# Designing an antibody Fv against a nucleotidyltransferase domain protein

The target is a polymerase beta nucleotidyltransferase domain-containing protein from the Parcubacteria group.

Target sequence: MEKKIKNITNQIVKRYKPEKVFLFGSFATGRAKKNSDVDLLVIKKTKERFTKRLLQVSGLVNSPMGTDILVYTPKEWKSALKEENYFVREIAQTGKLLYDRENKK

Starting Fv, with VH and VL each numbered sequentially: VH: EVKLVESGGGLVKPGGSLKLSCAASGFTVDDFWMSWVRQTADKRLEWVASIQDEDNEHYSGSVKGRFTISRDIARNILYLQMSSLRSEDTAMYYCARSYLGFKNLAYWGQGTLVTVSA VL: DVVVTQTPLSLPVSLGDQASISCRSSQSLVSSNRNSQLEWYLQKPGQSPKLLIYKVSYRASGVPDRFSGSGSGTDFTLKISRVEAEDLGVYYCFQTGGSVYTFGGGTKLEIK

Predicted complex (target, then binder):
């Protein structure tokens, strides 16, 4: 499971070149079951409309796992944090930072 | 602050037309899943139409072919063009916006009343 | 079209009681990669509806933690652990799992 998540992340980083990638949901909290989807939030500076981003990133990822990918711009992420709904709180509190362009370790 | 203000409701005869507007502020209509939902006098709610973009418009079966959802990005307005109106279209019409990346109805306006009567 | 059916239609409670509202869909609401095409809304008297729960179990902004949603497939539940006076109104479930989206018929929560 962790190897497959790393592979998906590497494909996104290499081909889409995002600012950040977060893992959230059951895989981030350690509560994943056999049929759980991999939930990823990708932060990418882009002028593309929201729906086009999903088409772009899904076309770049080859994975046998179910994946749920959302792509926000940095401004959209900042705005979503202000909303403070449970979805955003889950990512902020229990999400794992898988990649940060400014911190390439 | 997200704000949605509907307008353009009124009394119209069967077979008539009406165009509803939803003036949006605090966000760009271009970025979000936006919807029209109506409520009849018996308090039933009915989803009417939603738009993500001009290639992604969705209509309930009861209005498909008669209503058109659209938007003016420059003015930040969502529209509902209603044609061939029937008495069963009488309702309070609400405009709604999602959270980004969802198809929910996270923010609602106050509604505008449409009455279709002879 | 996917039909969602709410029970009960009316739910009288005392303040402080637990309340439970059921929503059953005519078809499974699990999409290919996602398990949450079901939402809950509350309309208080004289107000527009408000989002309470989305993606089955996520609370909207400002919704207290006494509200919880659960379920999967065809059966979904909204629970209120301790009913307060401001919880009065009509609750609706809403599905977006099909090509058209449908509300349940509503459940009126009433204080005796």
């Amino acid at each position: 499971m962790e190897k497959k998540i790393k592979n998906i992340t590497n494909q996104i980083v290499k081909r889409y070149k995002p600012e950040k990638v977060f893992l959230f949901g059951s895989f981030a909290t350690g509560r994943a079951k056999k049929n759980s989807d991999v939930d990823l939030l990708v932060i990418k500076k882009t002028k593309e409309r929201f729906t086009k981003r999903l088409l772009q990133v899904s076309g770049l990822v080859n994975s046998p796992m179910g994946t749920d990918i959302l792509v926000y711009t940095p401004k959209e992420w900042k705005s979503a944090l202000k909303e403070e709904n449970y979805f955003v709180r889950e990512i902020a509190q229990t999400g794992k930072l898988l990649y940060d362009r400014e911190n390439k370790k | 602050e997200v704000k949605l203000v509907e307008s353009g409701g009124g009394l119209v005869k069967p077979g008539g037309s009406l165009k509803l507007s939803c003036a949006a502020s605090g966000f760009t209509v271009d970025d979000f899943w936006m919807s029209w939902v109506r409520q009849t006098a018996d308090k039933r709610l009915e989803w009417v139409a939603s738009i993500q973009d001009e290639d992604n418009e969705h209509y309930s079966g009861s209005v498909k072919g008669r209503f058109t959802i659209s938007r003016d990005i420059a003015r930040n307005i969502l529209y509902l063009q209603m044609s061939s109106l029937r008495s069963e279209d009488t309702a309070m019409y609400y405009c709604a916006r999602s959270y980004l990346g969802f198809k929910n109805l996270a923010y609602w306006g106050q509604g505008t009343l449409v009455t279709v009567s002879a | 079209d996917v039909v969602v059916t709410q029970t009960p239609l009316s739910l009288p409670v005392s303040l402080g009681d637990q309340a439970s509202i059921s929503c059953r869909s005519s078809q499974s609401l699990v999409s290919s990669n996602r398990n949450s095409q079901l939402e809950w809304y509350l309309q208080k008297p004289g107000q527009s509806p408000k989002l309470l729960i989305y993606k089955v179990s996520y609370r909207a902004s400002g919704v207290p933690d006494r509200f919880s949603g659960s379920g999967s497939g065809t059966d979904f539940t909204l629970k209120i652990s301790r009913v307060e006076a401001e919880d009065l109104g009509v609750y609706y479930c809403f599905q977006t799992g099909g090509s058209v989206y449908t509300f349940g018929g509503g459940t009126k929560l009433e204080i005796k």

All structures and binding effects described here are computed predictions, not laboratory measurements.

## The CDR loops of both chains

Problem: What does VH L100Y + VH F102A + VL Y58F, in CDR-H3 and CDR-L2, do to the starting design?

Solution: The variant is predicted to bind far worse and is dropped. In the parent (the best design so far), VH Leu100 lies against target Phe50, Tyr72 and Glu76, and VH Phe102 against target Phe87. VL Tyr58 touches target Tyr86 and Phe87 and hydrogen-bonds to Glu90. The variant cannot be placed reliably, so no single substitution can be blamed.

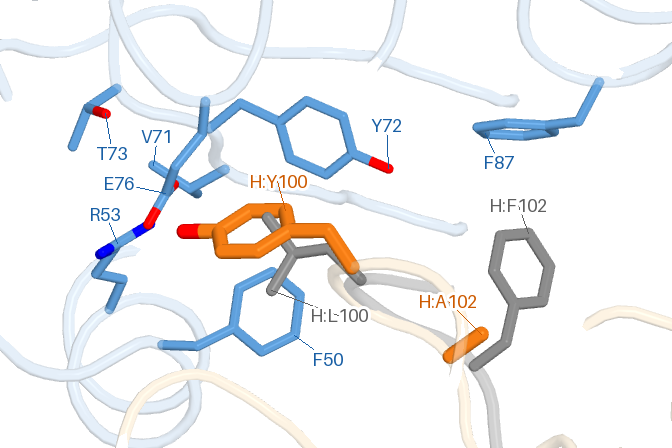
VH L100Y + F102A overlaid on the parent's pose near target Phe50, Tyr72 and Phe87, with old side chains gray, new ones orange and target residues blue. The close-ups each come from a single predicted structure, whose polar contacts are dashed; only those that persist from model to model count as bonds in the text.

Problem: Does VL R34Q, which removes a charge from CDR-L1, matter?

Solution: Predicted binding hardly changes, and the parent stays. VL Arg34 rests against target Asp68, while glutamine finds no lasting partner, so that contact seems dispensable.

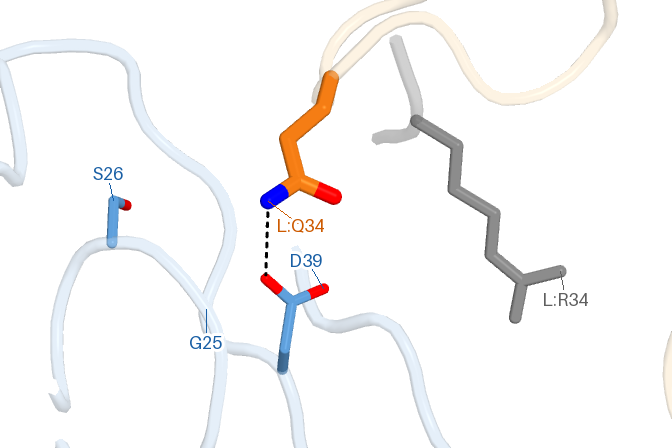
VL R34Q, with the parent overlaid on the new pose, near target Gly25, Ser26 and Asp39.

Problem: How does VH D30Y + VH Q52F + VL N33S, spanning CDR-H1, CDR-H2 and CDR-L1, fare?

Solution: It is predicted to bind better and becomes the parent. VH Asp30's salt bridge to target Arg49 gives way to packing and hydrogen bonds from Tyr30. VH Phe52 keeps glutamine's contact with target Thr51, and adds packing and a backbone hydrogen bond with Arg49. VL Ser33 loses asparagine's bond to the target Thr67 backbone. Aromatic rings offer arginine broad surfaces, which may help, but the three substitutions are not separated here.

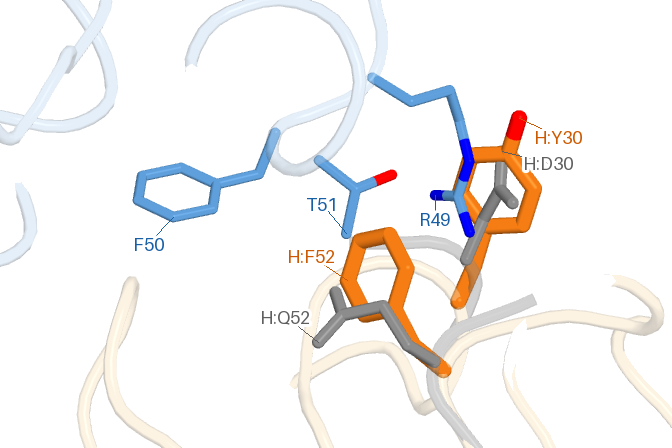
VH D30Y + Q52F beside target Arg49, Phe50 and Thr51.

Problem: What about histidine in CDR-L1, with VL R34H?

Solution: The prediction is about level, so arginine stays. In this parent VL Arg34 lies against target Leu54, whereas histidine only grazes target Asp37, Thr67 and Asp68. Again the position appears to contribute little.

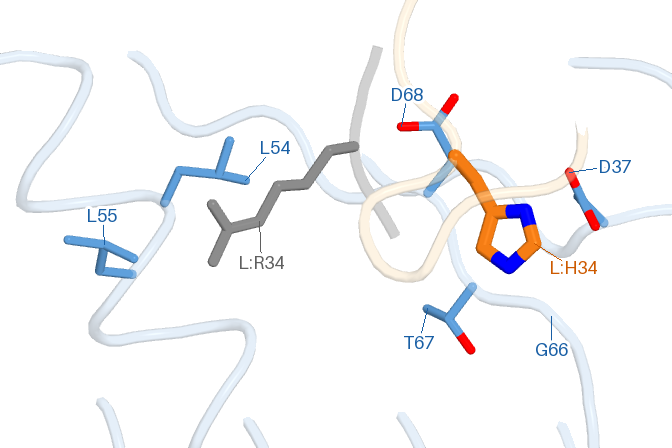
VL R34H near target Asp37, Leu54, Thr67 and Asp68.

Problem: What follows from VH Y99V + VH F102M + VL S99N, in the two CDR3 loops?

Solution: This variant is predicted to bind about as well as the parent and is not kept. VH Tyr99 contacts target Asn85, while valine contacts Phe87. VH Met102 retains phenylalanine's contact with target Phe87 but loses Leu70. VL position 99 has no steady partner either way. A level result can conceal opposing effects.

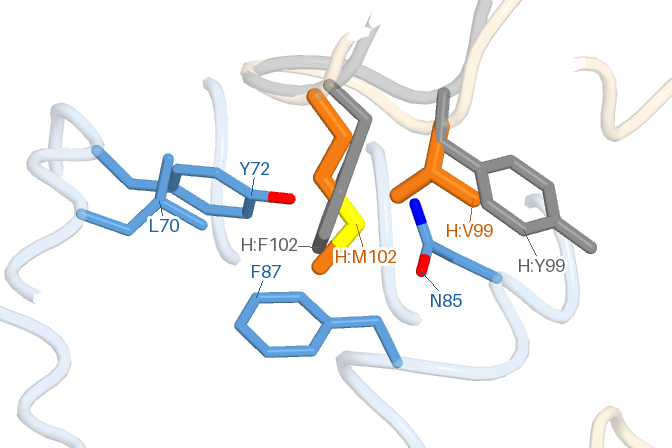
VH Y99V + F102M among target Leu70, Tyr72, Asn85 and Phe87.

## Around target Thr51 and Glu83

Problem: What does lengthening a CDR-H2 amide with VH N56Q do?

Solution: Better binding is predicted, and the substitution is carried forward. VH Asn56 only brushes target Thr51, but glutamine hydrogen-bonds to it, probably thanks to the extra reach. VH Asp53 also gains bonds to Thr51, and VH Asp31 a salt bridge to target Arg49, although VH Tyr30 and Phe52 lose some contacts.

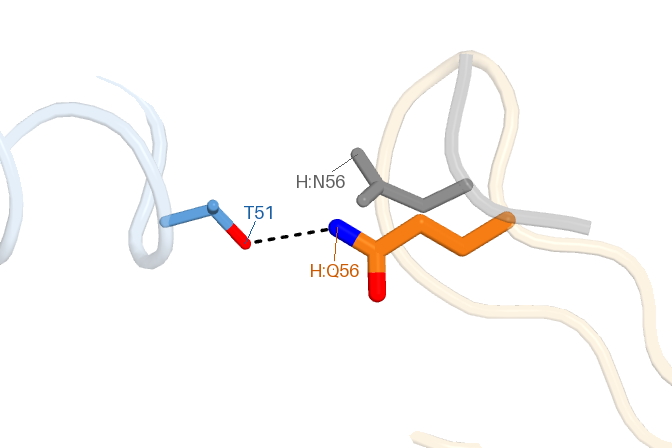
VH N56Q beside target Thr51.

Problem: What happens when VH Y107F removes a hydroxyl from CDR-H3?

Solution: Modelled binding is essentially unchanged, and tyrosine stays. Its hydrogen bond to target Glu83 disappears, leaving phenylalanine in marginal contact. Either the bond matters little or changes elsewhere compensate, such as new salt bridges from VL Lys55 to target Asp39 and Asp68.

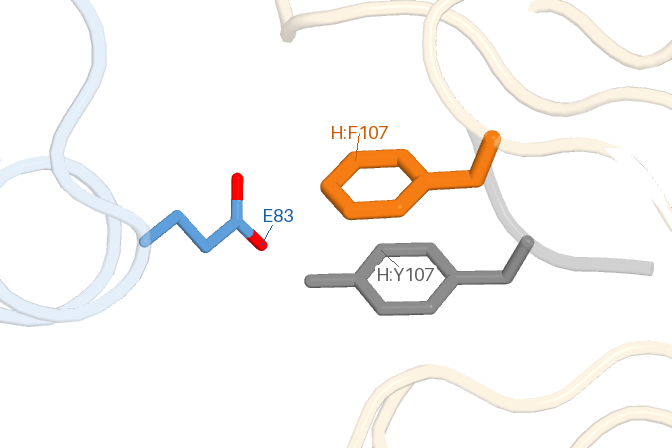
VH Y107F beside target Glu83.

Problem: How does adding a charge to CDR-L2 with VL S61R turn out?

Solution: It is predicted to bind much like the parent, which is retained. Serine's hydrogen bond to the target Glu83 backbone is exchanged for a salt bridge to target Glu84 and packing against Glu84 and Tyr86. VH Tyr99 and Tyr107 lose contacts with Glu83, so gains and losses may cancel.

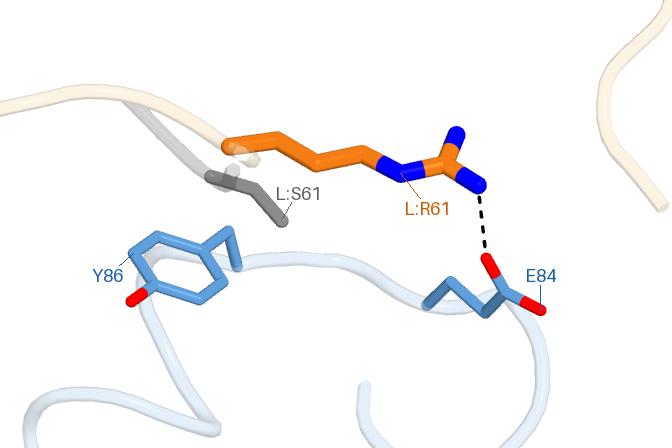
VL S61R, with the parent overlaid on the new pose, near target Glu84 and Tyr86.

## Around target Arg49 and Phe50

Problem: What is the effect of VH Y30R in CDR-H1?

Solution: The variant is predicted to bind worse, so tyrosine remains. Both residues lie against target Arg49, but arginine loses the backbone hydrogen bond and brings two positive charges together. Repulsion is a likely cause, and the bond from VH Gln56 to target Thr51 also goes.

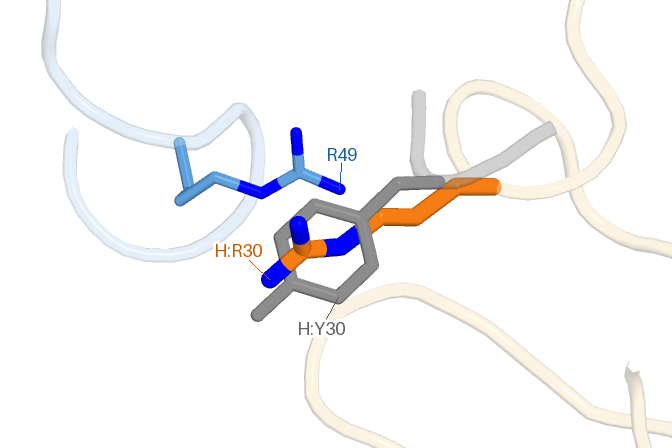
VH Y30R beside target Arg49.

Problem: What comes of VH Y30V + R97W + G101S, across CDR-H1 and CDR-H3?

Solution: Predicted binding is far worse, and the parent stands. There, VH Tyr30 engages target Arg49, VH Arg97 forms a salt bridge with target Glu83, and VH Gly101 skims target Phe50 and Leu70. Tryptophan cannot keep that bridge, and serine may crowd the loop, but without a dependable pose these remain guesses.

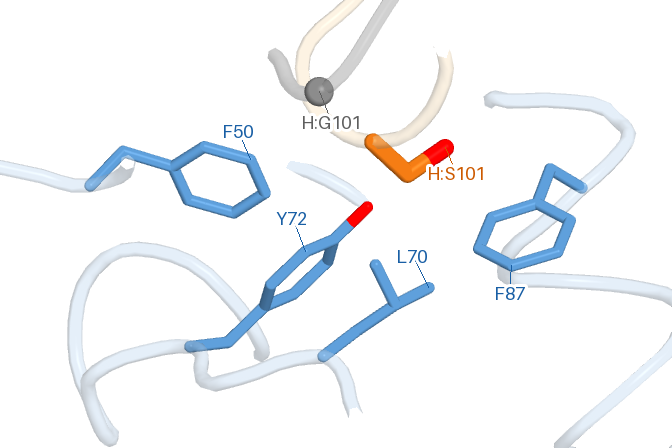
VH G101S near target Phe50, Leu70, Tyr72 and Phe87.

Problem: How does VH L100Y in CDR-H3 behave alone?

Solution: It is predicted to bind worse and is set aside. Tyrosine preserves leucine's packing with target Phe50, Tyr72 and Glu76 and its backbone bond to Tyr72, even adding hydrogen bonds to target Arg53 and Glu76. These contacts do not explain the decline. The larger, more polar ring may fit less comfortably, and VL Ser61 loses its bond to target Glu83.

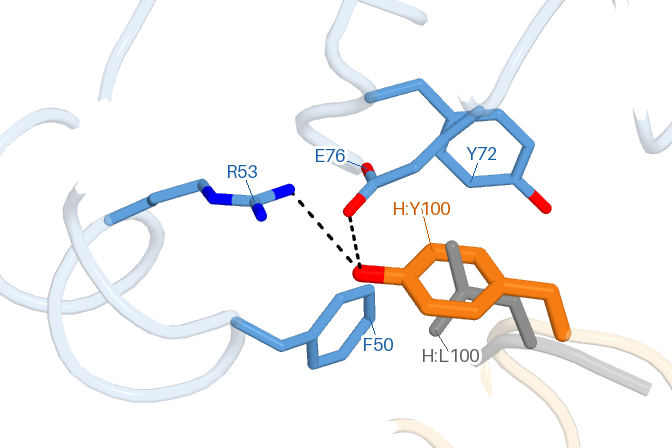
VH L100Y among target Phe50, Arg53, Tyr72 and Glu76.

Problem: What does an aromatic ring do in CDR-H1 with VH D31W?

Solution: Far worse binding is predicted, so aspartate stays. VH Asp31 forms a salt bridge with target Arg49, while the tryptophan variant has no trustworthy pose. Lost charge, added bulk or both could be responsible.

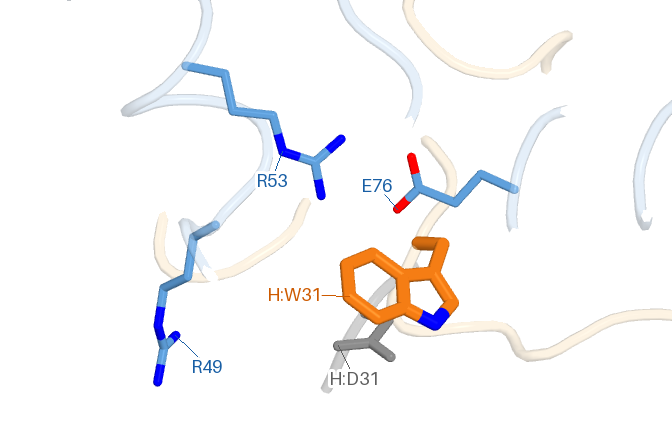
VH D31W near target Arg49, Arg53 and Glu76.

## CDR-L1 and the heavy-chain loops

Problem: What if VL S33N restores the starting residue in CDR-L1?

Solution: Predicted binding barely moves, and serine is kept. In this parent it hydrogen-bonds to target Asp39, whereas asparagine makes no persistent contact. This suggests that the earlier gain from VH D30Y + VH Q52F + VL N33S owes more to the VH pair.

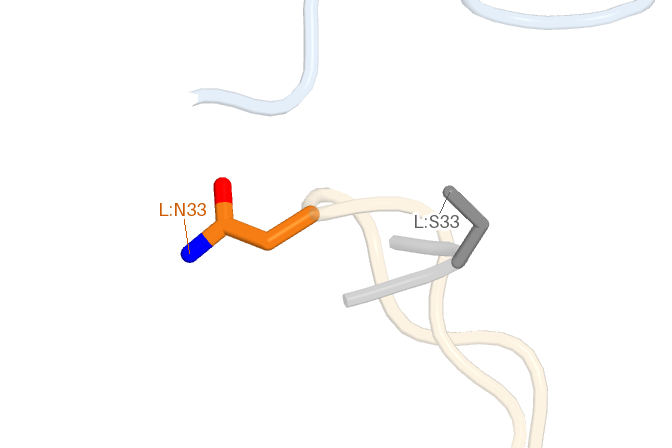
VL S33N, with the parent overlaid on the new pose and no target residue near enough to draw.

Problem: How does VH Y99V in CDR-H3 behave alone?

Solution: This variant is predicted to bind far better and becomes the parent. Tyrosine lies against target Glu83 and Asn85, while valine nestles against Asn85, Tyr86 and Phe87. VH Asn104 gains a hydrogen bond to target Tyr86 and VH Phe102 reaches target Leu70, as VL Tyr54 releases target Asn85 and Phe87. The compact side chain may let the loop settle closer. In the earlier triple variant containing Y99V, the accompanying substitutions or the different parent may mask this benefit.

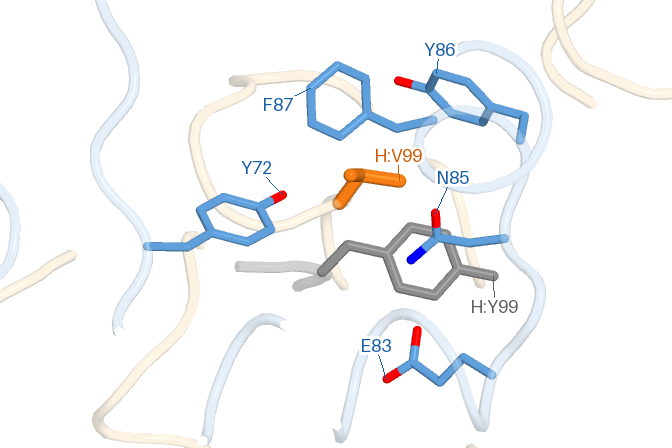
VH Y99V beside target Glu83, Asn85, Tyr86 and Phe87.

Problem: What results from VH Q56D + VH V99N + VL R34G, in CDR-H2, CDR-H3 and CDR-L1?

Solution: The combination is predicted to bind far worse and is discarded. VH Asp56 loses glutamine's bond to target Thr51, and VH Asn99 keeps only a faint touch on target Asn85 in place of valine's packing. VL Gly34 gives up arginine's salt bridge to target Asp68 and contact with Leu70. The pose also shifts, and the cost cannot be assigned to one substitution.

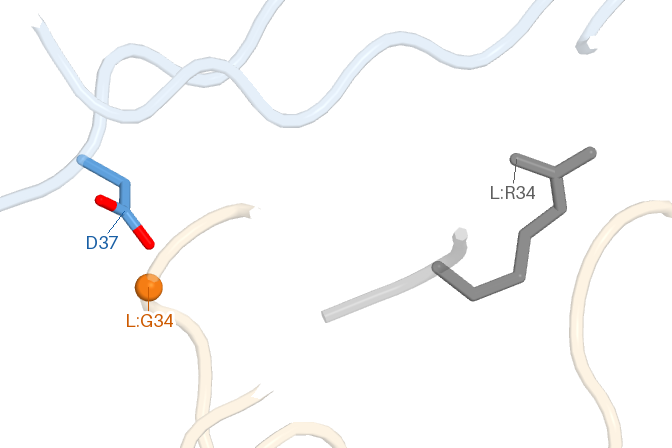
VL R34G, with the parent overlaid on the new pose, near target Asp37.

## The whole interface

The best design carries VH D30Y + Q52F + N56Q + Y99V and VL N33S, and is predicted to bind far better than the start.

Its sequence: VH: EVKLVESGGGLVKPGGSLKLSCAASGFTVYDFWMSWVRQTADKRLEWVASIFDEDQEHYSGSVKGRFTISRDIARNILYLQMSSLRSEDTAMYYCARSVLGFKNLAYWGQGTLVTVSA VL: DVVVTQTPLSLPVSLGDQASISCRSSQSLVSSSRNSQLEWYLQKPGQSPKLLIYKVSYRASGVPDRFSGSGSGTDFTLKISRVEAEDLGVYYCFQTGGSVYTFGGGTKLEIK

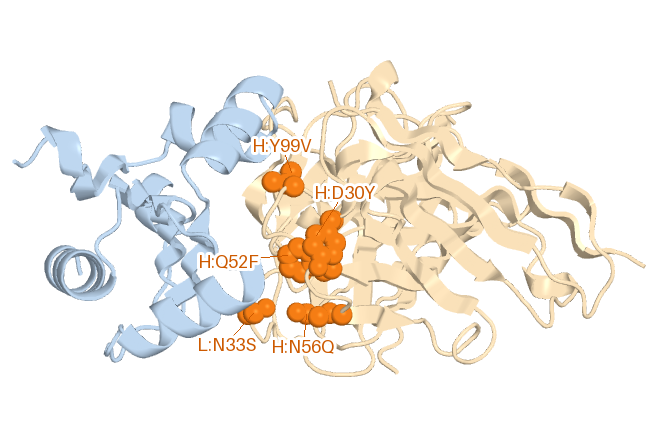
The final complex, with the target pale blue, the binder pale orange and side chains that differ from the start as orange spheres.

Around target Arg49, Phe50 and Thr51, the predictions favor aspartate at VH 31 and glutamine's hydrogen-bonding reach at VH 56. Aromatic residues at VH 30 and 52 also appear suitable, although they enter together. In CDR-H3, the predictions favor a compact hydrophobic valine at VH 99, facing target Asn85 to Phe87, and leucine over tyrosine at VH 100, facing target Phe50 and Tyr72. VH Arg97 and Phe102 supply a salt bridge and packing, but neither is tested alone.

VL 33, 34 and 61 and VH 107 tolerate the single substitutions tried. The predictions argue against positive charge at VH 30 and against bulky rings at VH 31, 99 or 100, even where a ring adds hydrogen bonds.